# Substitutions in a nanobody against an Enterococcus mRNA interferase

The starting design was a 126-residue nanobody (VHH), modelled against an mRNA interferase from Enterococcus through its CDR2 and CDR3 loops. All structures and binding effects here were computed, so they are plausible estimates rather than measurements.

Target sequence: MVRQGDILFIDLNPTKGNEMAKKRPCVVVSNDYYNKSFNTVLVMPISSSKKYLEEKFVRSNAFQTVTETQKSKVQGTILCQHIRSVDLLHRSNLEVVDTVTAEMKERLSEITKYFF

Starting nanobody: QVQLQESGGGLVQAGGSLRLSCAASERSLSDYVVGWFRQGPGKEREFAAAIWPDGVVFYYADSVKGRFTISRDNDKNTVYLQMNSLKPDDTAVYYCAAGRDIEFSGATNPEEYSYWGQGTQVTVSS

Predicted structure:
């Protein structure tokens, strides 16, 4: 079962406009109760673009730099503003690649409060 | 069609470092998973490392984890394997390979890769 903080490749297509597209790594940010209770989960995509290392992005809560994961298989920037509801069964092979640290999991949970 | 050329191999003493390069011509690697495989004397070819097009996901064999670092520079159309703390057991011909749409669990399977370089020899002396 996929859990909060898990990272998977997710096919985000189709999309429109400024939505992030393509199959890419995303972190599950919805909690385990939500994920068990519903057919969709909330995810945030991860990008390796070096522009997110610039000071204006590093200072923003919407961009969370990932330098450490539990299995050391992922590095990049979590784009929190691209949070999205997805059907994991139909958009992924359900293969968990890695998991964020407990500290990052809590930080992402706090950040979602800025959207509401 | 992607043509791959490895470079950077050679002779090095145990504990030393080498950086292998895998440069592509004809086409961009930016949509490809790139993997490094190696074959030691009298051994089967084995997976060493892979990096996904996104530059976010990478995977290392247990035998090299912590010592090898894979990276990519899409502007130079090149993937690198930085090899530190080399051991005699790392002696092998190192091959880079590229494939599209490789699932994470499939990255260790040579059959998932469509294009291969000719290999570069790495020899680690004791």
């Amino acid at each position: 079962m996929v859990r909060q903080g898990d990272i998977l490749f997710i096919d985000l297509n189709p999309t429109k406009g400024n939505e992030m597209a393509k199959k890419r790594p995303c972190v599950v940010v919805s909690n385990d109760y939500y994920n068990k209770s519903f057919n969709t989960v909330l995810v945030m995509p991860i990008s390796s673009s070096k522009k997110y290392l610039e000071e204006k992005f590093v200072r923003s809560n919407a961009f969370q730099t990932v330098t450490e994961t539990q299995k050391s298989k992922v590095q990049g920037t979590i784009l929190c503003q691209h949070i999205r509801s997805v059907d994991l069964l139909h958009r992924s092979n359900l293969e968990v690649v890695d998991t964020v640290t407990a500290e990052m999991k809590e930080r992402l949970s706090e950040i979602t409060k800025y959207f509401f | 069609q992607v043509q791959l050329q490895e470079s950077g191999g050679g002779l090095v003493q145990a504990g030393g470092s080498l950086r292998l390069s895998c440069a592509a011509s004809e086409r961009s690697l930016s949509d490809y998973v790139v993997g490094w495989f190696r074959q030691g004397p009298g051994k089967e070819r084995e997976f060493a490392a892979a990096i996904w097009p996104d530059g976010v996901v990478f995977y290392y064999a247990d035998s090299v984890k912590g010592r090898f670092t894979i990276s990519r520079d899409n502007d130079k159309n090149t993937v690198y394997l930085q090899m530190n703390s080399l051991k005699p057991d790392d002696t092998a011909v190192y091959y880079c390979a590229a494939g599209r749409d490789i699932e994470f669990s499939g990255a260790t399977n040579p059959e998932e890769y469509s294009y291969w370089g000719q290999g570069t020899q790495v020899t680690v002396s004791s």

Residues are numbered sequentially along each chain, without an antibody numbering scheme. In CDR2, Val56 and Phe58 made backbone-to-backbone hydrogen bonds with the target's Gln75 and Lys73, while Trp52 and Val57 rested against its Phe9. In CDR3, Glu103, Phe104 and Ser105 met the target around Asn93, Glu95 and Val97. Each variant was built on, and compared with, the best design up to that point, called the current lead.

(1) The CDR2 substitution p.Trp52Tyr was predicted to be harmless, with no real gain. Tyrosine lay against the target's Phe9 as tryptophan had, suggesting that either aromatic ring could cover this hydrophobic spot. Small shifts in the CDR3 contacts with target Glu95 brought no net benefit, and Trp52 stayed.

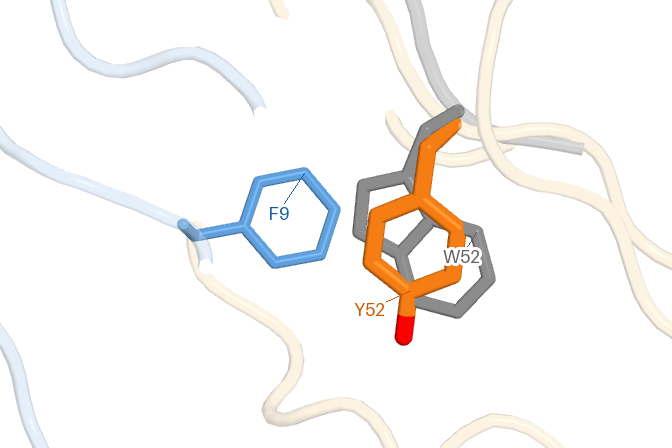
The p.Trp52Tyr substitution beside target Phe9, with the old side chain gray, the new one orange and the target blue. The close-ups each come from a single predicted structure, whose polar contacts are dashed; the discussion ignores those that don't recur across predictions.

(2) In CDR3, p.Ser105Arg left predicted binding essentially unchanged. Serine had hydrogen bonded to the target's Glu95 through both backbone and side chain. Arginine kept the backbone bond, leaned on Glu95 and formed a salt bridge with it. Immobilizing and desolvating a long charged side chain may have cost as much as the pairing earned. Ser105 was retained.

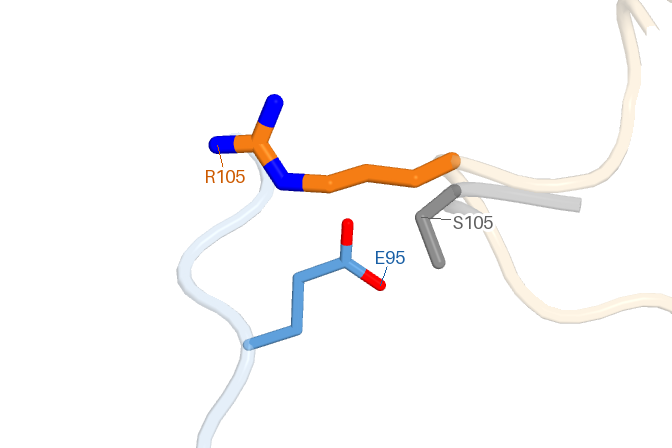
Close-up of p.Ser105Arg with target Glu95.

(3) The p.Glu103Tyr variant underperformed in silico and was dropped. Glutamate had offered a hydrogen bond to the target's Asn93, in a polar area that a rigid ring might have suited poorly. Tyrosine could not be placed reliably, so that explanation remained a guess.

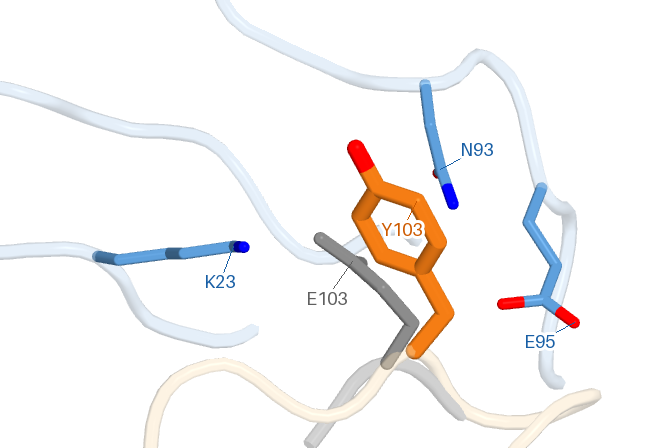
The p.Glu103Tyr substitution with target Lys23, Asn93 and Glu95.

(4) Back in CDR2, p.Phe58Trp was predicted to diminish binding sharply. Phenylalanine had lain along the target's Ser72 to Gln75 loop while its backbone paired with Lys73. The variant yielded no trustworthy binding geometry, perhaps because the larger ring system did not fit that loop. Phe58 remained.

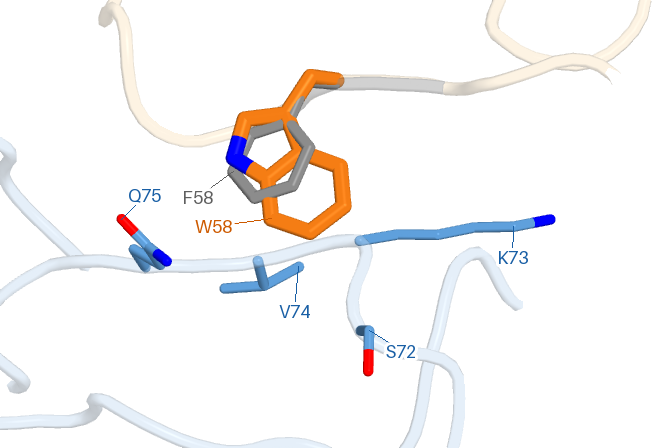
The p.Phe58Trp variant laid onto the earlier design's pose, beside target Ser72, Lys73, Val74 and Gln75.

(5) With p.Phe104Tyr, the design performed about as well in silico as the current lead. Phenylalanine had touched the target's Phe9, Lys73, Glu95 and Val97. Tyrosine stayed against Lys73 and Val97, hydrogen bonded to Lys73 and made a backbone bond to Glu95. However, it gave up Phe9, the binder's Tyr59 lost Lys73, and its Glu103 sat near the like-charged Glu95. Gains and losses apparently cancelled, and the substitution was not kept.

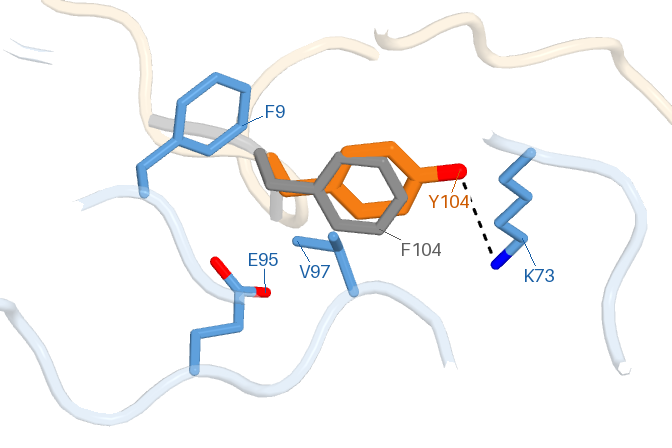
Close-up of p.Phe104Tyr among target Phe9, Lys73, Glu95 and Val97.

(6) The substitution p.Phe58Thr was predicted to be very harmful and was discarded. A short polar side chain could hardly replace the ring's broad contact with the target's Ser72 to Gln75 loop, although the model was too uncertain to show new contacts. With both larger and smaller residues disfavored, this position seemed to need phenylalanine's particular shape.

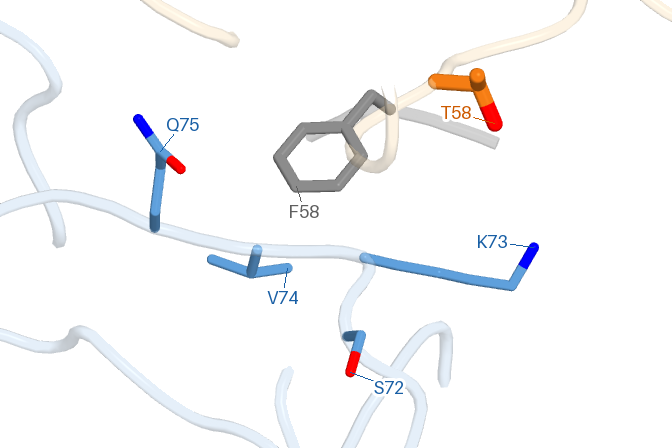
The p.Phe58Thr substitution beside target Ser72 through Gln75.

(7) Introducing p.Val56Met into CDR2 diminished predicted binding, so valine stayed. It had nestled among the target's Pro25, Ile46, Ser47 and Ser48 while its backbone bonded to Gln75. Methionine gave no dependable pose. Though also hydrophobic, it is longer and more flexible, and plausibly matched this niche less well.

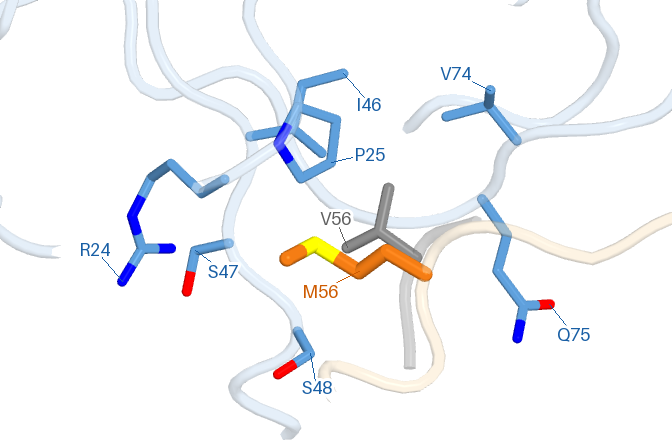
Close-up of p.Val56Met with target Arg24, Pro25, Ile46, Ser47, Ser48, Val74 and Gln75.

(8) The p.Phe104Val variant outperformed the starting design in silico and became the current lead. Valine gave up the ring's packing against target Phe9 and Glu95, but held on to Lys73 and Val97 and gained a backbone hydrogen bond to Glu95. Tyrosine had made that bond too, so the advantage more likely came from a compact side chain that left Tyr59 in contact with Lys73. The binder's Glu103 now lay close to target Glu95, pairing two negative charges.

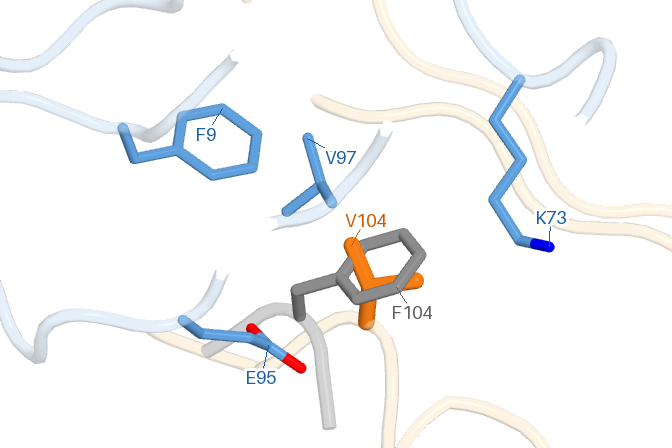
The p.Phe104Val substitution among target Phe9, Lys73, Glu95 and Val97.

(9) Together, p.Val56Trp and p.Tyr59Asp were predicted to be strongly harmful, and neither was kept. The first put a bulky ring in valine's niche by target Pro25 and Ile46. The second removed the ring resting on target Lys73, offering a negative charge instead. No reliable arrangement emerged, and the loss could not be assigned to either substitution alone.

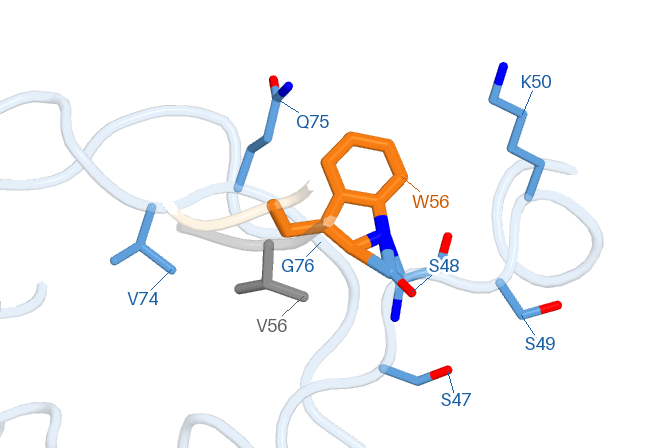
Close-up of p.Val56Trp with target Ser47 through Lys50 and Val74 through Gly76.

(10) The pair p.Asp54Glu and p.Glu103Arg was predicted to boost binding greatly, and both entered the current lead. In CDR2, aspartate had touched the target's Pro25. The longer glutamate instead lay against Arg24 and formed a salt bridge with it, preserving the backbone bond to Ser48. In CDR3, arginine removed the like-charge pairing with target Glu95, rested on Asn93 and Glu95, and hydrogen bonded to the Asn93 backbone. Both changes appeared to improve charge matching, but their separate contributions were unknown.

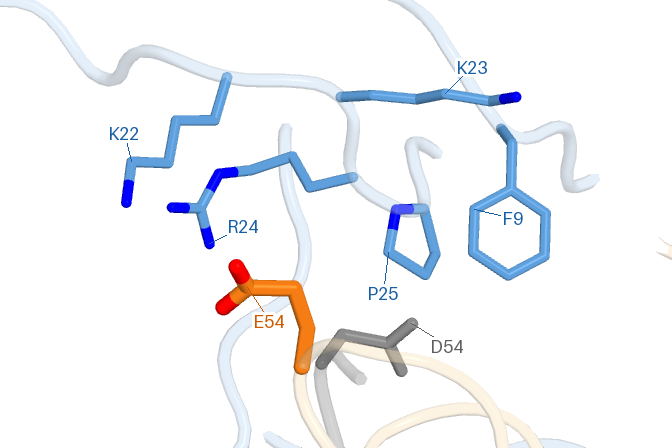
The p.Asp54Glu substitution with target Phe9, Lys22, Lys23, Arg24 and Pro25.

(11) A variant carrying p.Val56Met and p.Val57Glu underperformed badly in silico and was set aside. Its pose was uncertain. Methionine at 56 had already been unfavorable alone, and Val57 had covered the target's Phe9 and Pro25, a nonpolar surface where a carboxylate would probably be costly to bury.

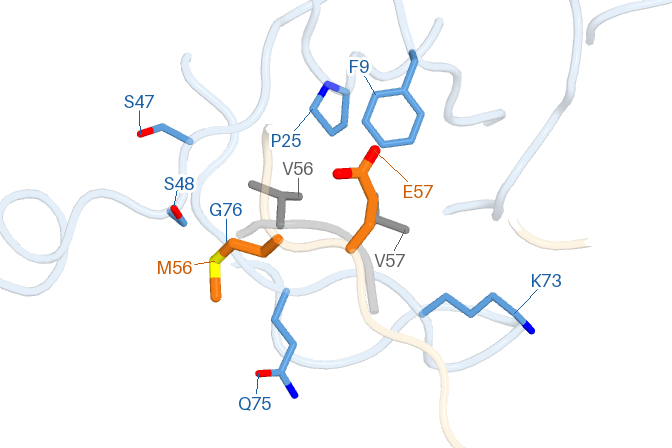
The p.Val56Met and p.Val57Glu variant laid onto the earlier design's pose, near target Phe9, Pro25, Ser47, Ser48, Lys73, Gln75 and Gly76.

(12) Next, p.Val104Tyr was predicted to diminish binding substantially, and valine was retained. Tyrosine reproduced valine's contacts with target Lys73, Val97 and Glu95, but its neighbors shifted. Tyr59 lost Lys73 and Arg103 lost its bond to the Asn93 backbone, although Glu54 gained contact with Pro25. Tyrosine had been a neutral replacement for phenylalanine, but here it displaced the preferred valine, and its bulk may have disturbed the surrounding fit.

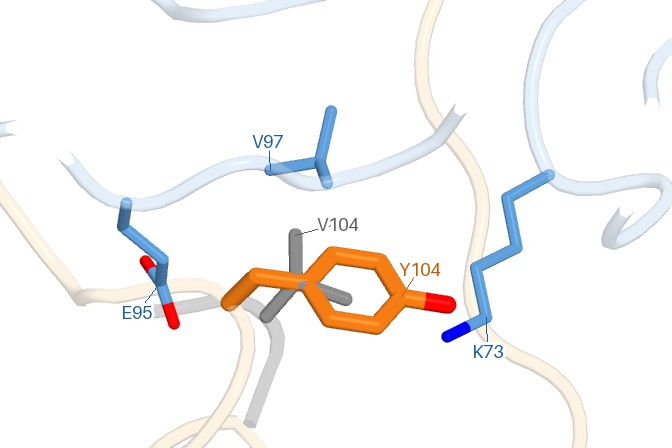
Close-up of p.Val104Tyr with target Lys73, Glu95 and Val97.

(13) For p.Ser105Tyr, the predicted effect was severely harmful, so serine stayed. Tyrosine kept the backbone bond to target Glu95, touched Lys73 and hydrogen bonded to the Val97 backbone. Yet serine's side-chain bond to Glu95 disappeared, as did Arg103's bond to Asn93. Since the tolerated arginine had also engaged Glu95 through its side chain, that polar partnership may have mattered more than the new contacts.

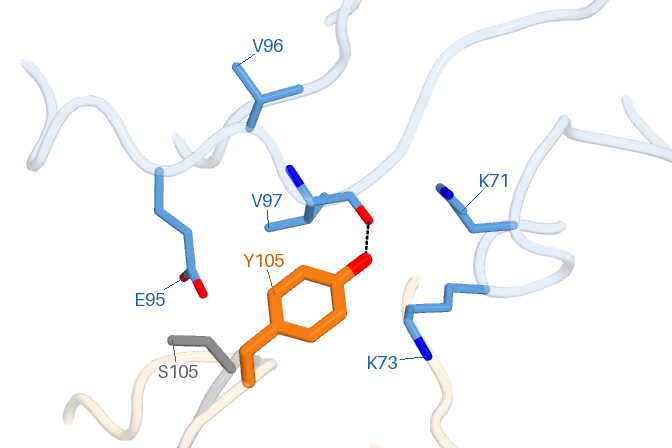
The p.Ser105Tyr substitution with target Lys71, Lys73, Glu95, Val96 and Val97.

(14) Combining p.Gly55Asn with p.Val104Tyr gave a variant that greatly underperformed in silico and was not adopted. Asparagine, like glycine, only grazed the target's Ser48 and Gln75. Tyrosine added a hydrogen bond to Lys73, while Tyr59 again lost that residue. Arg103 kept its Asn93 bond this time, so losing it was not necessary for a poor result. Tyr104 alone had caused a large drop, which left the effect of Asn55 unclear.

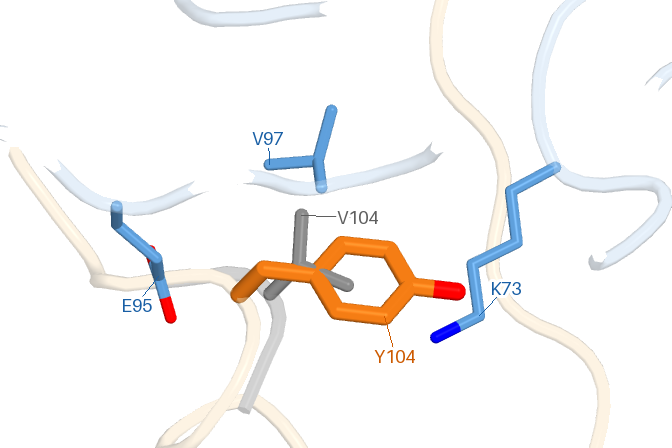
The p.Val104Tyr substitution of this variant, with target Lys73, Glu95 and Val97.

(15) The CDR2 substitution p.Gly55Ala was predicted to be helpful and joined the current lead. The contacts did not explain why, as both residues merely brushed the target's Ser48 and Gln75. Alanine restricts the backbone more than glycine does, and may have steadied the loop.

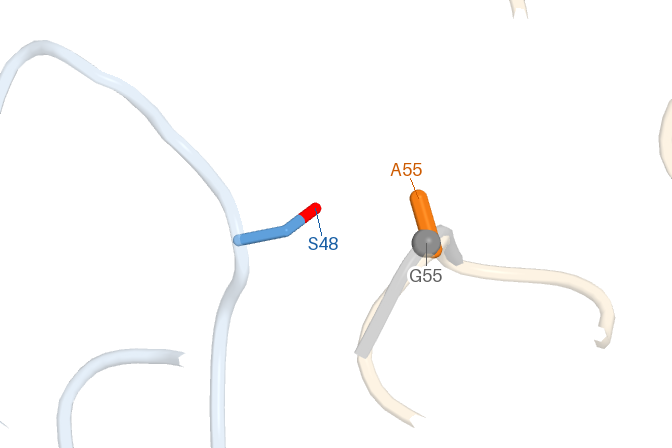
Close-up of p.Gly55Ala beside target Ser48.

(16) The substitution p.Tyr59Trp diminished predicted binding and was not carried forward. Both rings rested on the target's Lys73, so the contacts offered no clear reason for the loss. The larger ring evidently found no additional partner.

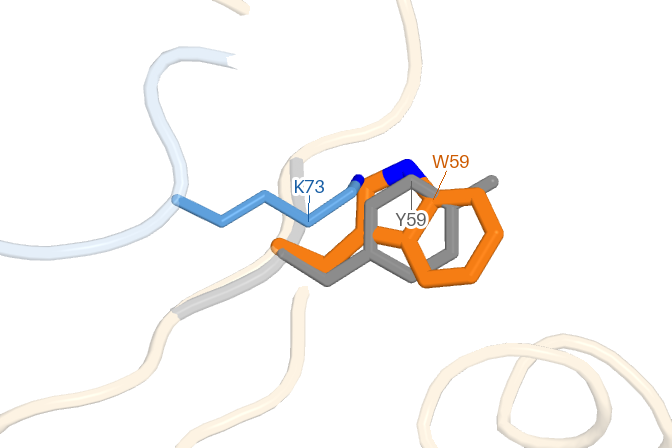
Close-up of p.Tyr59Trp beside target Lys73.

The best design was variant 15, carrying p.Asp54Glu, p.Gly55Ala, p.Glu103Arg and p.Phe104Val. It far outperformed the starting nanobody in silico, and its interface was modelled with confidence. In that model, Glu54 formed salt bridges with both Lys22 and Arg24 of the target, and the binder's Asp101 paired with Lys23.

Final nanobody: QVQLQESGGGLVQAGGSLRLSCAASERSLSDYVVGWFRQGPGKEREFAAAIWPEAVVFYYADSVKGRFTISRDNDKNTVYLQMNSLKPDDTAVYYCAAGRDIRVSGATNPEEYSYWGQGTQVTVSS

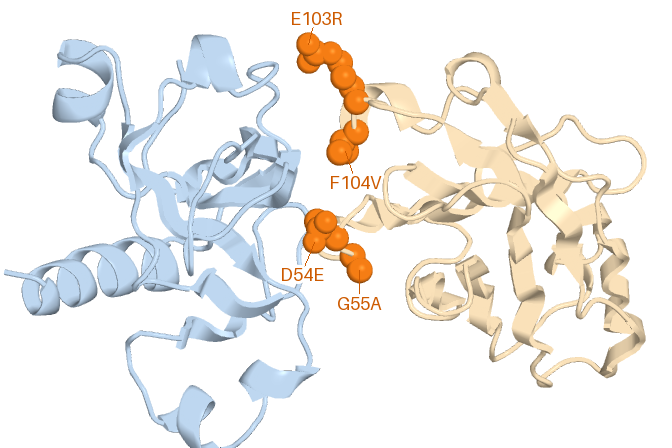
The whole final complex, with the target pale blue, the binder pale orange and side chains that differ from the start shown as orange spheres.

Against this target, the predictions favored a closely fitted CDR2, with Val56 and Phe58 pairing through their backbones with target Gln75 and Lys73. They supported an aromatic ring at 52 and valine at 57 over target Phe9, alanine rather than glycine at 55, and tyrosine at 59 against Lys73. Charge matching was favored as a pair: glutamate at 54 facing the target's basic Lys22 to Arg24 stretch, and arginine at 103 beside Asn93 and Glu95. Position 104 did best with a compact hydrophobic side chain against Lys73 and Val97, and 105 with a polar partner for Glu95. The predictions argued against lengthening Val56, resizing Phe58, enlarging Tyr59, or placing tyrosine at 103, 104 or 105, even where it added a hydrogen bond.